Scientist: The target is Protein yippee-like, from Eumetazoa, possibly just one domain of it. Its surface mixes charged side chains, which need polar partners if they lose their water, with aromatic rings that favor nonpolar cover. How does a nanobody satisfy both? Here are the sequences, numbered sequentially along each chain rather than by an antibody scheme.

Target: MGVVFLEHPNGPRYYCCKTCHSTPLTNRSEIMSTRFQGATGRAYLFRSCINVRLLKAETRMMITGRHKVRDVVCKLCSVKLGWWYEFATEEDQRYKEGHFILERDLIEEQTGLVESSDTSVDQNDQYM

Starting nanobody: QVQLVESGGGLVQPGGSLRLSCAASRSLSDFYDMGWYRQAPGKERESVASHLGRGSTFYADSVKGRFTISRDNAKNTVYLQMNSLKPEDTAVYYCTTIDRRTRKYSWGQGTQVTVSS

Here is the predicted structure of the unmutated complex.
Amino acid sequence: MGVVFLEHPNGPRYYCCKTCHSTPLTNRSEIMSTRFQGATGRAYLFRSCINVRLLKAETRMMITGRHKVRDVVCKLCSVKLGWWYEFATEEDQRYKEGHFILERDLIEEQTGLVESSDTSVDQNDQYM
Amino acid sequence: QVQLVESGGGLVQPGGSLRLSCAASRSLSDFYDMGWYRQAPGKERESVASHLGRGSTFYADSVKGRFTISRDNAKNTVYLQMNSLKPEDTAVYYCTTIDRRTRKYSWGQGTQVTVSS
Repeated sequence: MGVVFLEHPNGPRYYCCKTCHSTPLTNRSEIMSTRFQGATGRAYLFRSCINVRLLKAETRMMITGRHKVRDVVCKLCSVKLGWWYEFATEEDQRYKEGHFILERDLIEEQTGLVESSDTSVDQNDQYM
Repeated sequence: QVQLVESGGGLVQPGGSLRLSCAASRSLSDFYDMGWYRQAPGKERESVASHLGRGSTFYADSVKGRFTISRDNAKNTVYLQMNSLKPEDTAVYYCTTIDRRTRKYSWGQGTQVTVSS
């Protein structure tokens, strides 16, 4: 196995992969919504992620309609962290395209400070 | 690689307006997302607005109804129209893109917006 090169976060508060504890994934500033749901419970929609791999595209029928997604895994330990939206059929779901879901229970914040008050305006709580 | 050049920042009175521009060195069709972040002194960087690949837009709660993002594909330029500006909008505003193929971010150098009486 060769050396795995990791990018570094550019912000003071960020999330890491909870399984390997050290792989940074995204800055807290990337949050678009905290009101999503995944297989493990609450999930966050992030504008961008680092140090992840996207798996093959799959069509999934969700409560909100048909989506094409790719599973997102940690670049270092390969644990599944969530998914990436490639395409959303329904017009009111297109805001997700190009953005990442990370499941809250699979990520860990690397700051003990304040939860931001300005993190979500999305009223859609029931996504998968 | 993409180069992003922001312009349009400056000093403005509360209630005033500014229009930021971000010119990209490549076609805007190359990106899933093109938009704006801002960072005020002593605060975390935050997403402000995004123009998404199929025409949808995203706005932070703090700017909804006051800011409007738009794009001109012929000029490879994205605009942020900022109306009803408040002192709390004071920040460095960064243009960003997310490449459709590589999924990597690119960032401009930032433009200062100062809202002060």

Colleague: All the structures and outcomes here are computed, and none has been checked at the bench. The starting design has no reliably modelled position on the target. It is the running best until another design beats it.

Scientist: What does G35W/R103M do, in the binder's CDR1 and CDR3?

Colleague: The pair is predicted to diminish binding. It adds a bulky ring and removes a positive charge, but the placement is uncertain before and after, so neither mutation can be singled out.

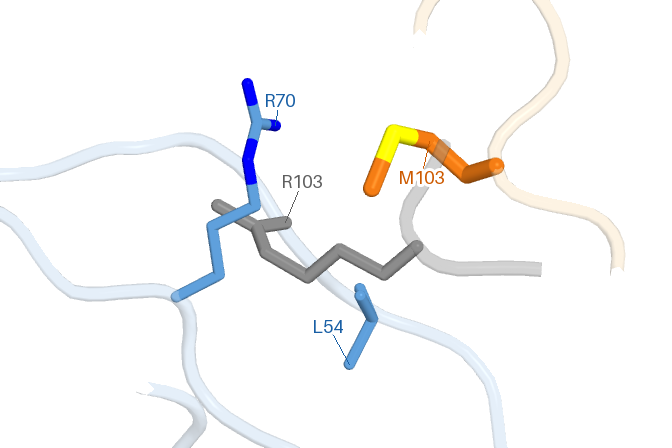
R103M near target Leu54 and Arg70, with the old binder laid onto the new pose, the old side chain gray, the new one orange and target residues blue. The close-ups each come from a single predicted structure, whose polar contacts are dashed; the description keeps to bonds found in a majority of the models.

Scientist: And D33E, in CDR1?

Colleague: The modelled interface deteriorates. Glutamate keeps the negative charge and reaches one carbon farther, but there are no dependable contacts to explain the result.

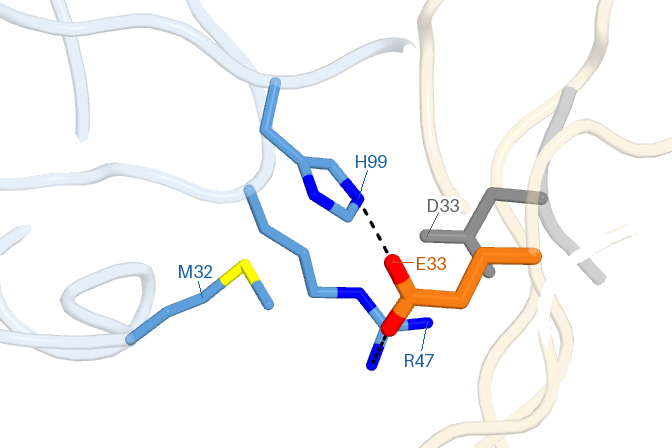
D33E with target Met32, Arg47 and His99.

Scientist: What about S50T, in CDR2?

Colleague: Predicted binding diminishes. Threonine keeps the hydroxyl and adds a methyl branch, and the nanobody still finds no settled position.

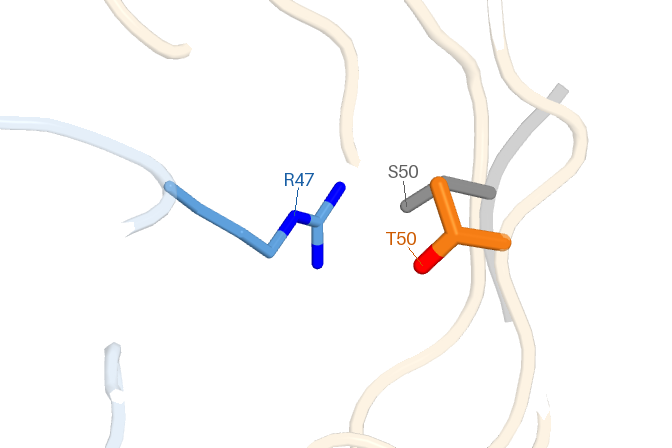
S50T with target Arg47.

Scientist: How does R103Q fare?

Colleague: It is predicted to diminish binding. Glutamine is polar but neutral, and with the docking unresolved I cannot say whether the lost charge is responsible.

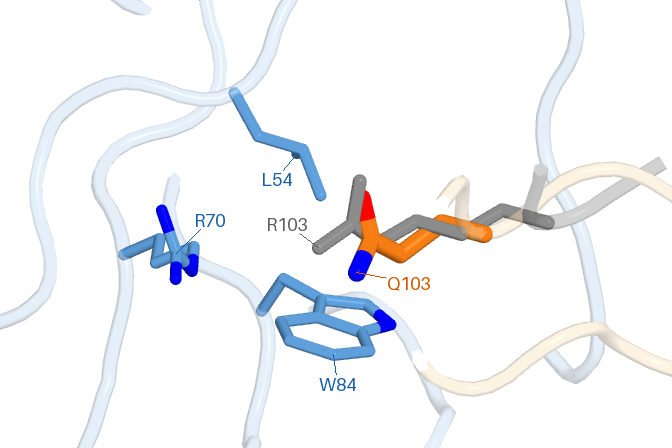
R103Q with target Leu54, Arg70 and Trp84.

Scientist: Suppose we take D33I/F58H, in CDR1 and CDR2.

Colleague: The modelled interface deteriorates. An acid becomes hydrophobic and a nonpolar ring becomes polar, with no trustworthy geometry for judging either.

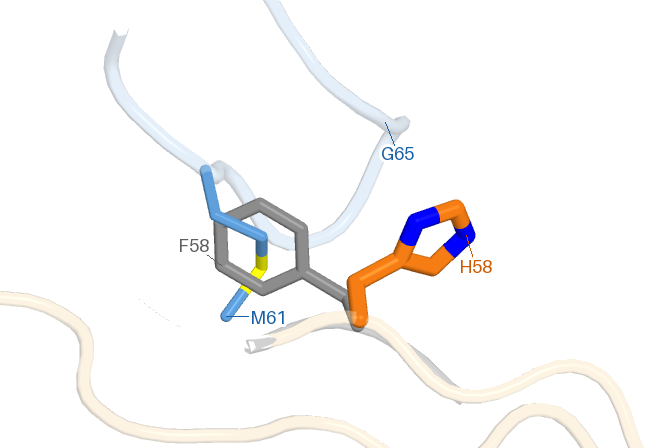
F58H with target Met61 and Gly65, the old binder laid onto the new pose.

Scientist: What happens with S50K/Y105L, in CDR2 and CDR3?

Colleague: Together they are predicted to diminish binding. A long, positive side chain arrives and an aromatic one leaves, but the arrangement stays too uncertain to give a reason.

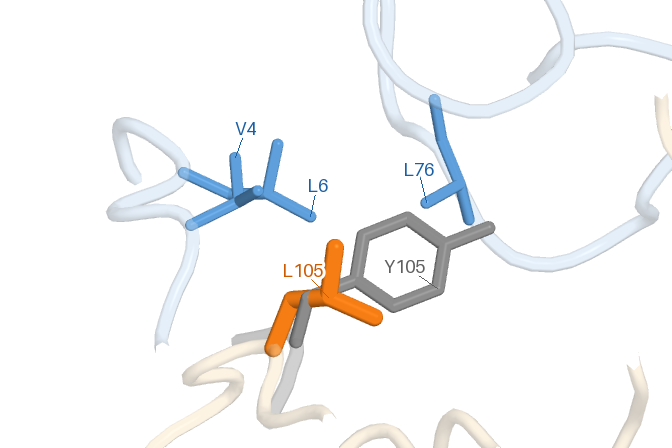
Y105L with target Val4, Leu6 and Leu76, the old binder laid onto the new pose.

Scientist: And F58Y?

Colleague: With that added hydroxyl, the modelled interface deteriorates. No reliable partner for it can be identified.

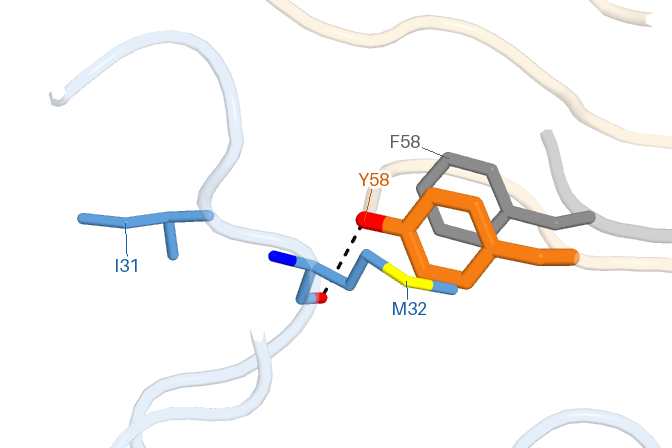
F58Y with target Ile31 and Met32.

Scientist: What of T96G, at the base of CDR3?

Colleague: Binding is predicted to diminish. Glycine removes the side chain and loosens the backbone, though the docking is too doubtful to show whether either matters. The starting design remains the running best.

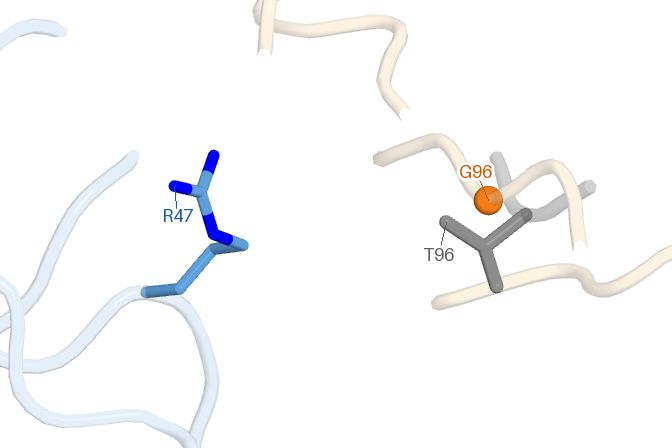
T96G with target Arg47.

Scientist: What does I98L do, in CDR3?

Colleague: It is predicted to boost binding, and it becomes the running best. The nanobody now takes a well-defined position, with its Leu98 resting against target Gly98. Leucine branches farther from the backbone than isoleucine, which may let the loop fit more closely where the target has no side chain.

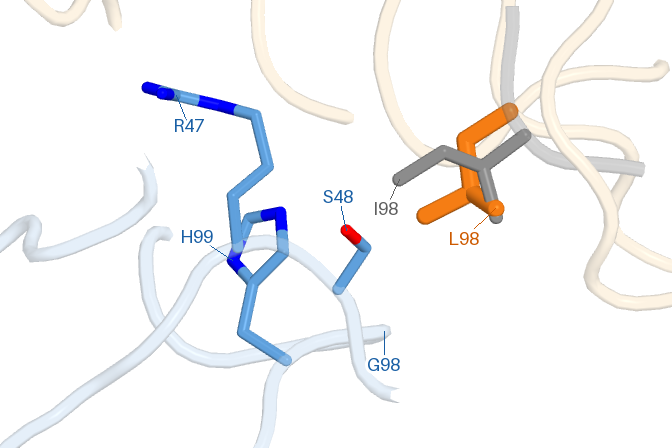
I98L with target Arg47, Ser48, Gly98 and His99.

Scientist: On that background, how does Y32F/D33W do in CDR1?

Colleague: The modelled interface deteriorates sharply, and the defined placement is lost. In the running best, binder Tyr32 lies against target Trp84, Glu97 and Gly98, while binder Asp33 forms a salt bridge with target Arg47 and a hydrogen bond to His99. Tryptophan cannot replace that charge pairing, and phenylalanine lacks the tyrosine hydroxyl. Either change could contribute.

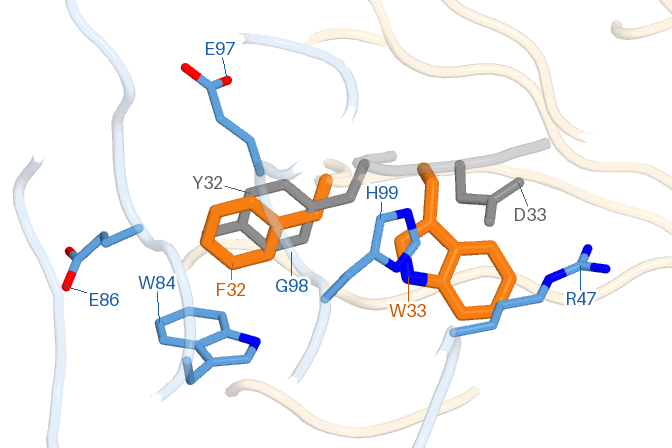
Y32F/D33W with target Arg47, Trp84, Glu86, Glu97, Gly98 and His99.

Scientist: And L52S, in CDR2?

Colleague: It is predicted to boost binding greatly, and joins I98L in the running best. Leu52 touches target Tyr95 and His99, whereas Ser52 sits against Arg94. The binder's Arg54 backbone gains a hydrogen bond to target Arg94, and binder Ser56 gains contact with Arg94 and a hydrogen bond to the Glu91 backbone. Meanwhile, framework contacts with target Ser29 and Glu30 are lost. Removing leucine seems to let CDR2 settle against the Arg94 helix, outweighing those losses.

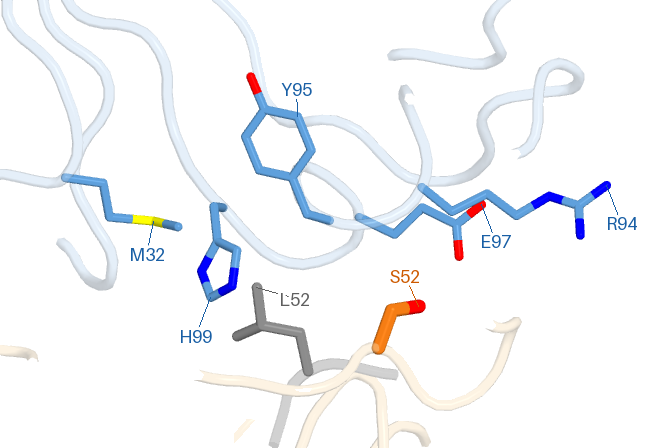
L52S with target Met32, Arg94, Tyr95, Glu97 and His99.

Scientist: What about Y32S?

Colleague: Predicted binding diminishes steeply, and the nanobody's position becomes uncertain. Serine keeps a hydroxyl but cannot span target Trp84, Glu97 and Gly98 as the tyrosine ring does. This mutation comes alone, so it suggests that the broad ring helps anchor the binder.

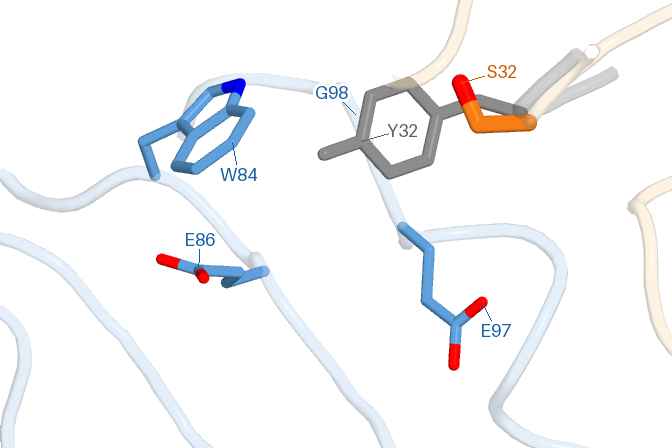
Y32S with target Trp84, Glu86, Glu97 and Gly98, the variant laid onto the earlier design's pose.

Scientist: How does S56M fare, in CDR2?

Colleague: The modelled interface deteriorates badly. Binder Ser56 hydrogen-bonds to the backbone of target Glu91 and Tyr95 and nestles against Arg94 and Tyr95. Methionine touches Asp92, Arg94 and Tyr95, and binder Arg103 gains contact with target Leu54, but those hydrogen bonds disappear. Nonpolar contact is apparently a poor substitute for a hydroxyl that satisfies the target's backbone.

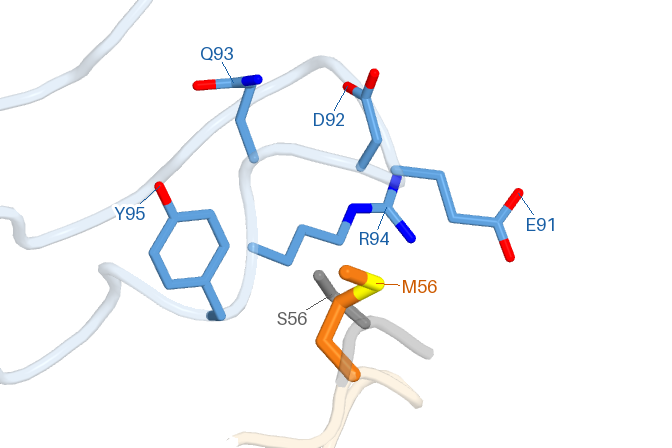
S56M with target Glu91, Asp92, Gln93, Arg94 and Tyr95.

Scientist: What do we get from S52R/Y105P, in CDR2 and CDR3?

Colleague: The modelled interface improves, making this the running best. Arg52 lies along target Met32 and Tyr95, where Ser52 touches Arg94. Pro105 keeps the tyrosine's contact with target Ser48 but gives up its contact with Arg47, including a hydrogen bond to that residue's backbone.

The binder also shifts. Its Thr96 and Leu98 now press against target Arg47, and its Thr97 backbone hydrogen-bonds to it. Hydrogen bonds are lost from binder Asp33 to target His99, from Tyr37 to target Glu30, and from the Arg54 backbone to target Arg94. The closer hold on Arg47 may explain the gain, but the credit belongs to the pair.

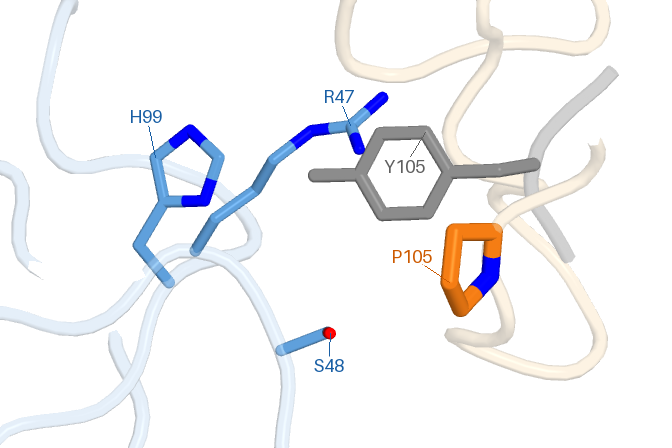
Y105P with target Arg47, Ser48 and His99.

Scientist: And R52D?

Colleague: A large drop in binding is predicted. Arginine's long side chain reaches target Met32 and Tyr95, while aspartate only grazes Arg94 and Tyr95, and binder Pro105 loses target Ser48. Binder Asp33 regains its hydrogen bond to target His99, and Ser56 its links to target Glu91 and Arg94, without making up the difference. Lost reach, the negative charge or both may be responsible. Length cannot be the whole story, since serine does far better than leucine here in the earlier background.

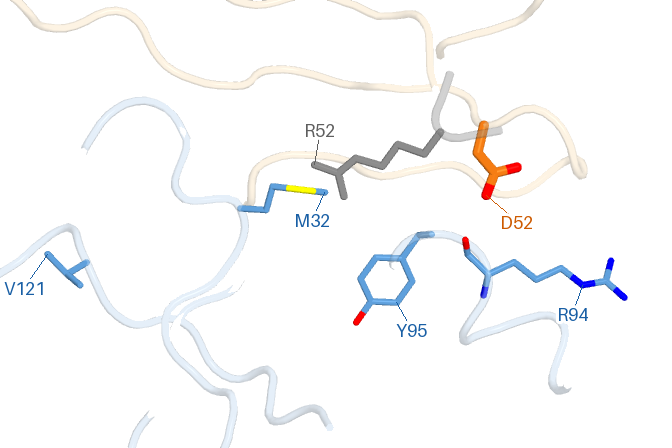
R52D with target Met32, Arg94, Tyr95 and Val121.

Scientist: Which design is best overall?

Colleague: The one carrying L52R/I98L/Y105P. Its modelled interface is confidently placed and greatly improved over the start.

Final nanobody: QVQLVESGGGLVQPGGSLRLSCAASRSLSDFYDMGWYRQAPGKERESVASHRGRGSTFYADSVKGRFTISRDNAKNTVYLQMNSLKPEDTAVYYCTTLDRRTRKPSWGQGTQVTVSS

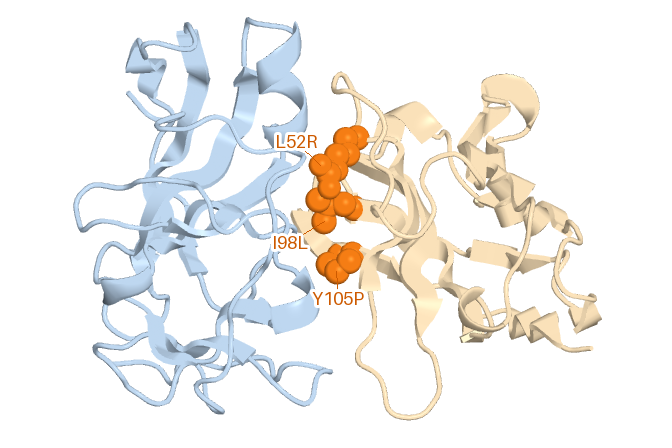
The whole final complex, with the target pale blue, the binder pale orange and side chains that differ from the start as orange spheres.

Scientist: So what does this target want from a binder?

Colleague: The predictions favor surrounding target Arg47. Binder Asp33 supplies the opposite charge, Thr96 and the Thr97 backbone supply hydrogen bonds, and Tyr37 and Leu98 supply cover. They also favor tyrosine at binder position 32, over target Trp84, Glu97 and Gly98, and leucine rather than isoleucine at 98. Arg52, against target Met32 and Tyr95, is favored in combination with Pro105 beside target Ser48.

Complementary charges complete the modelled interface, with binder Glu44 meeting target Arg13 and Arg28, Lys104 meeting target Glu7, and Arg54 meeting target Glu97, despite the like charge of nearby Arg94. Those pairings are not probed by mutation. Binder Arg103 rests against target Leu54 and Trp84.

The predictions argue against shrinking Tyr32 to serine, combining Phe32 with Trp33, or putting aspartate at 52. They also favor a small hydroxyl side chain over methionine at 56, at least where CDR2 meets the target's backbone around Glu91 and Tyr95.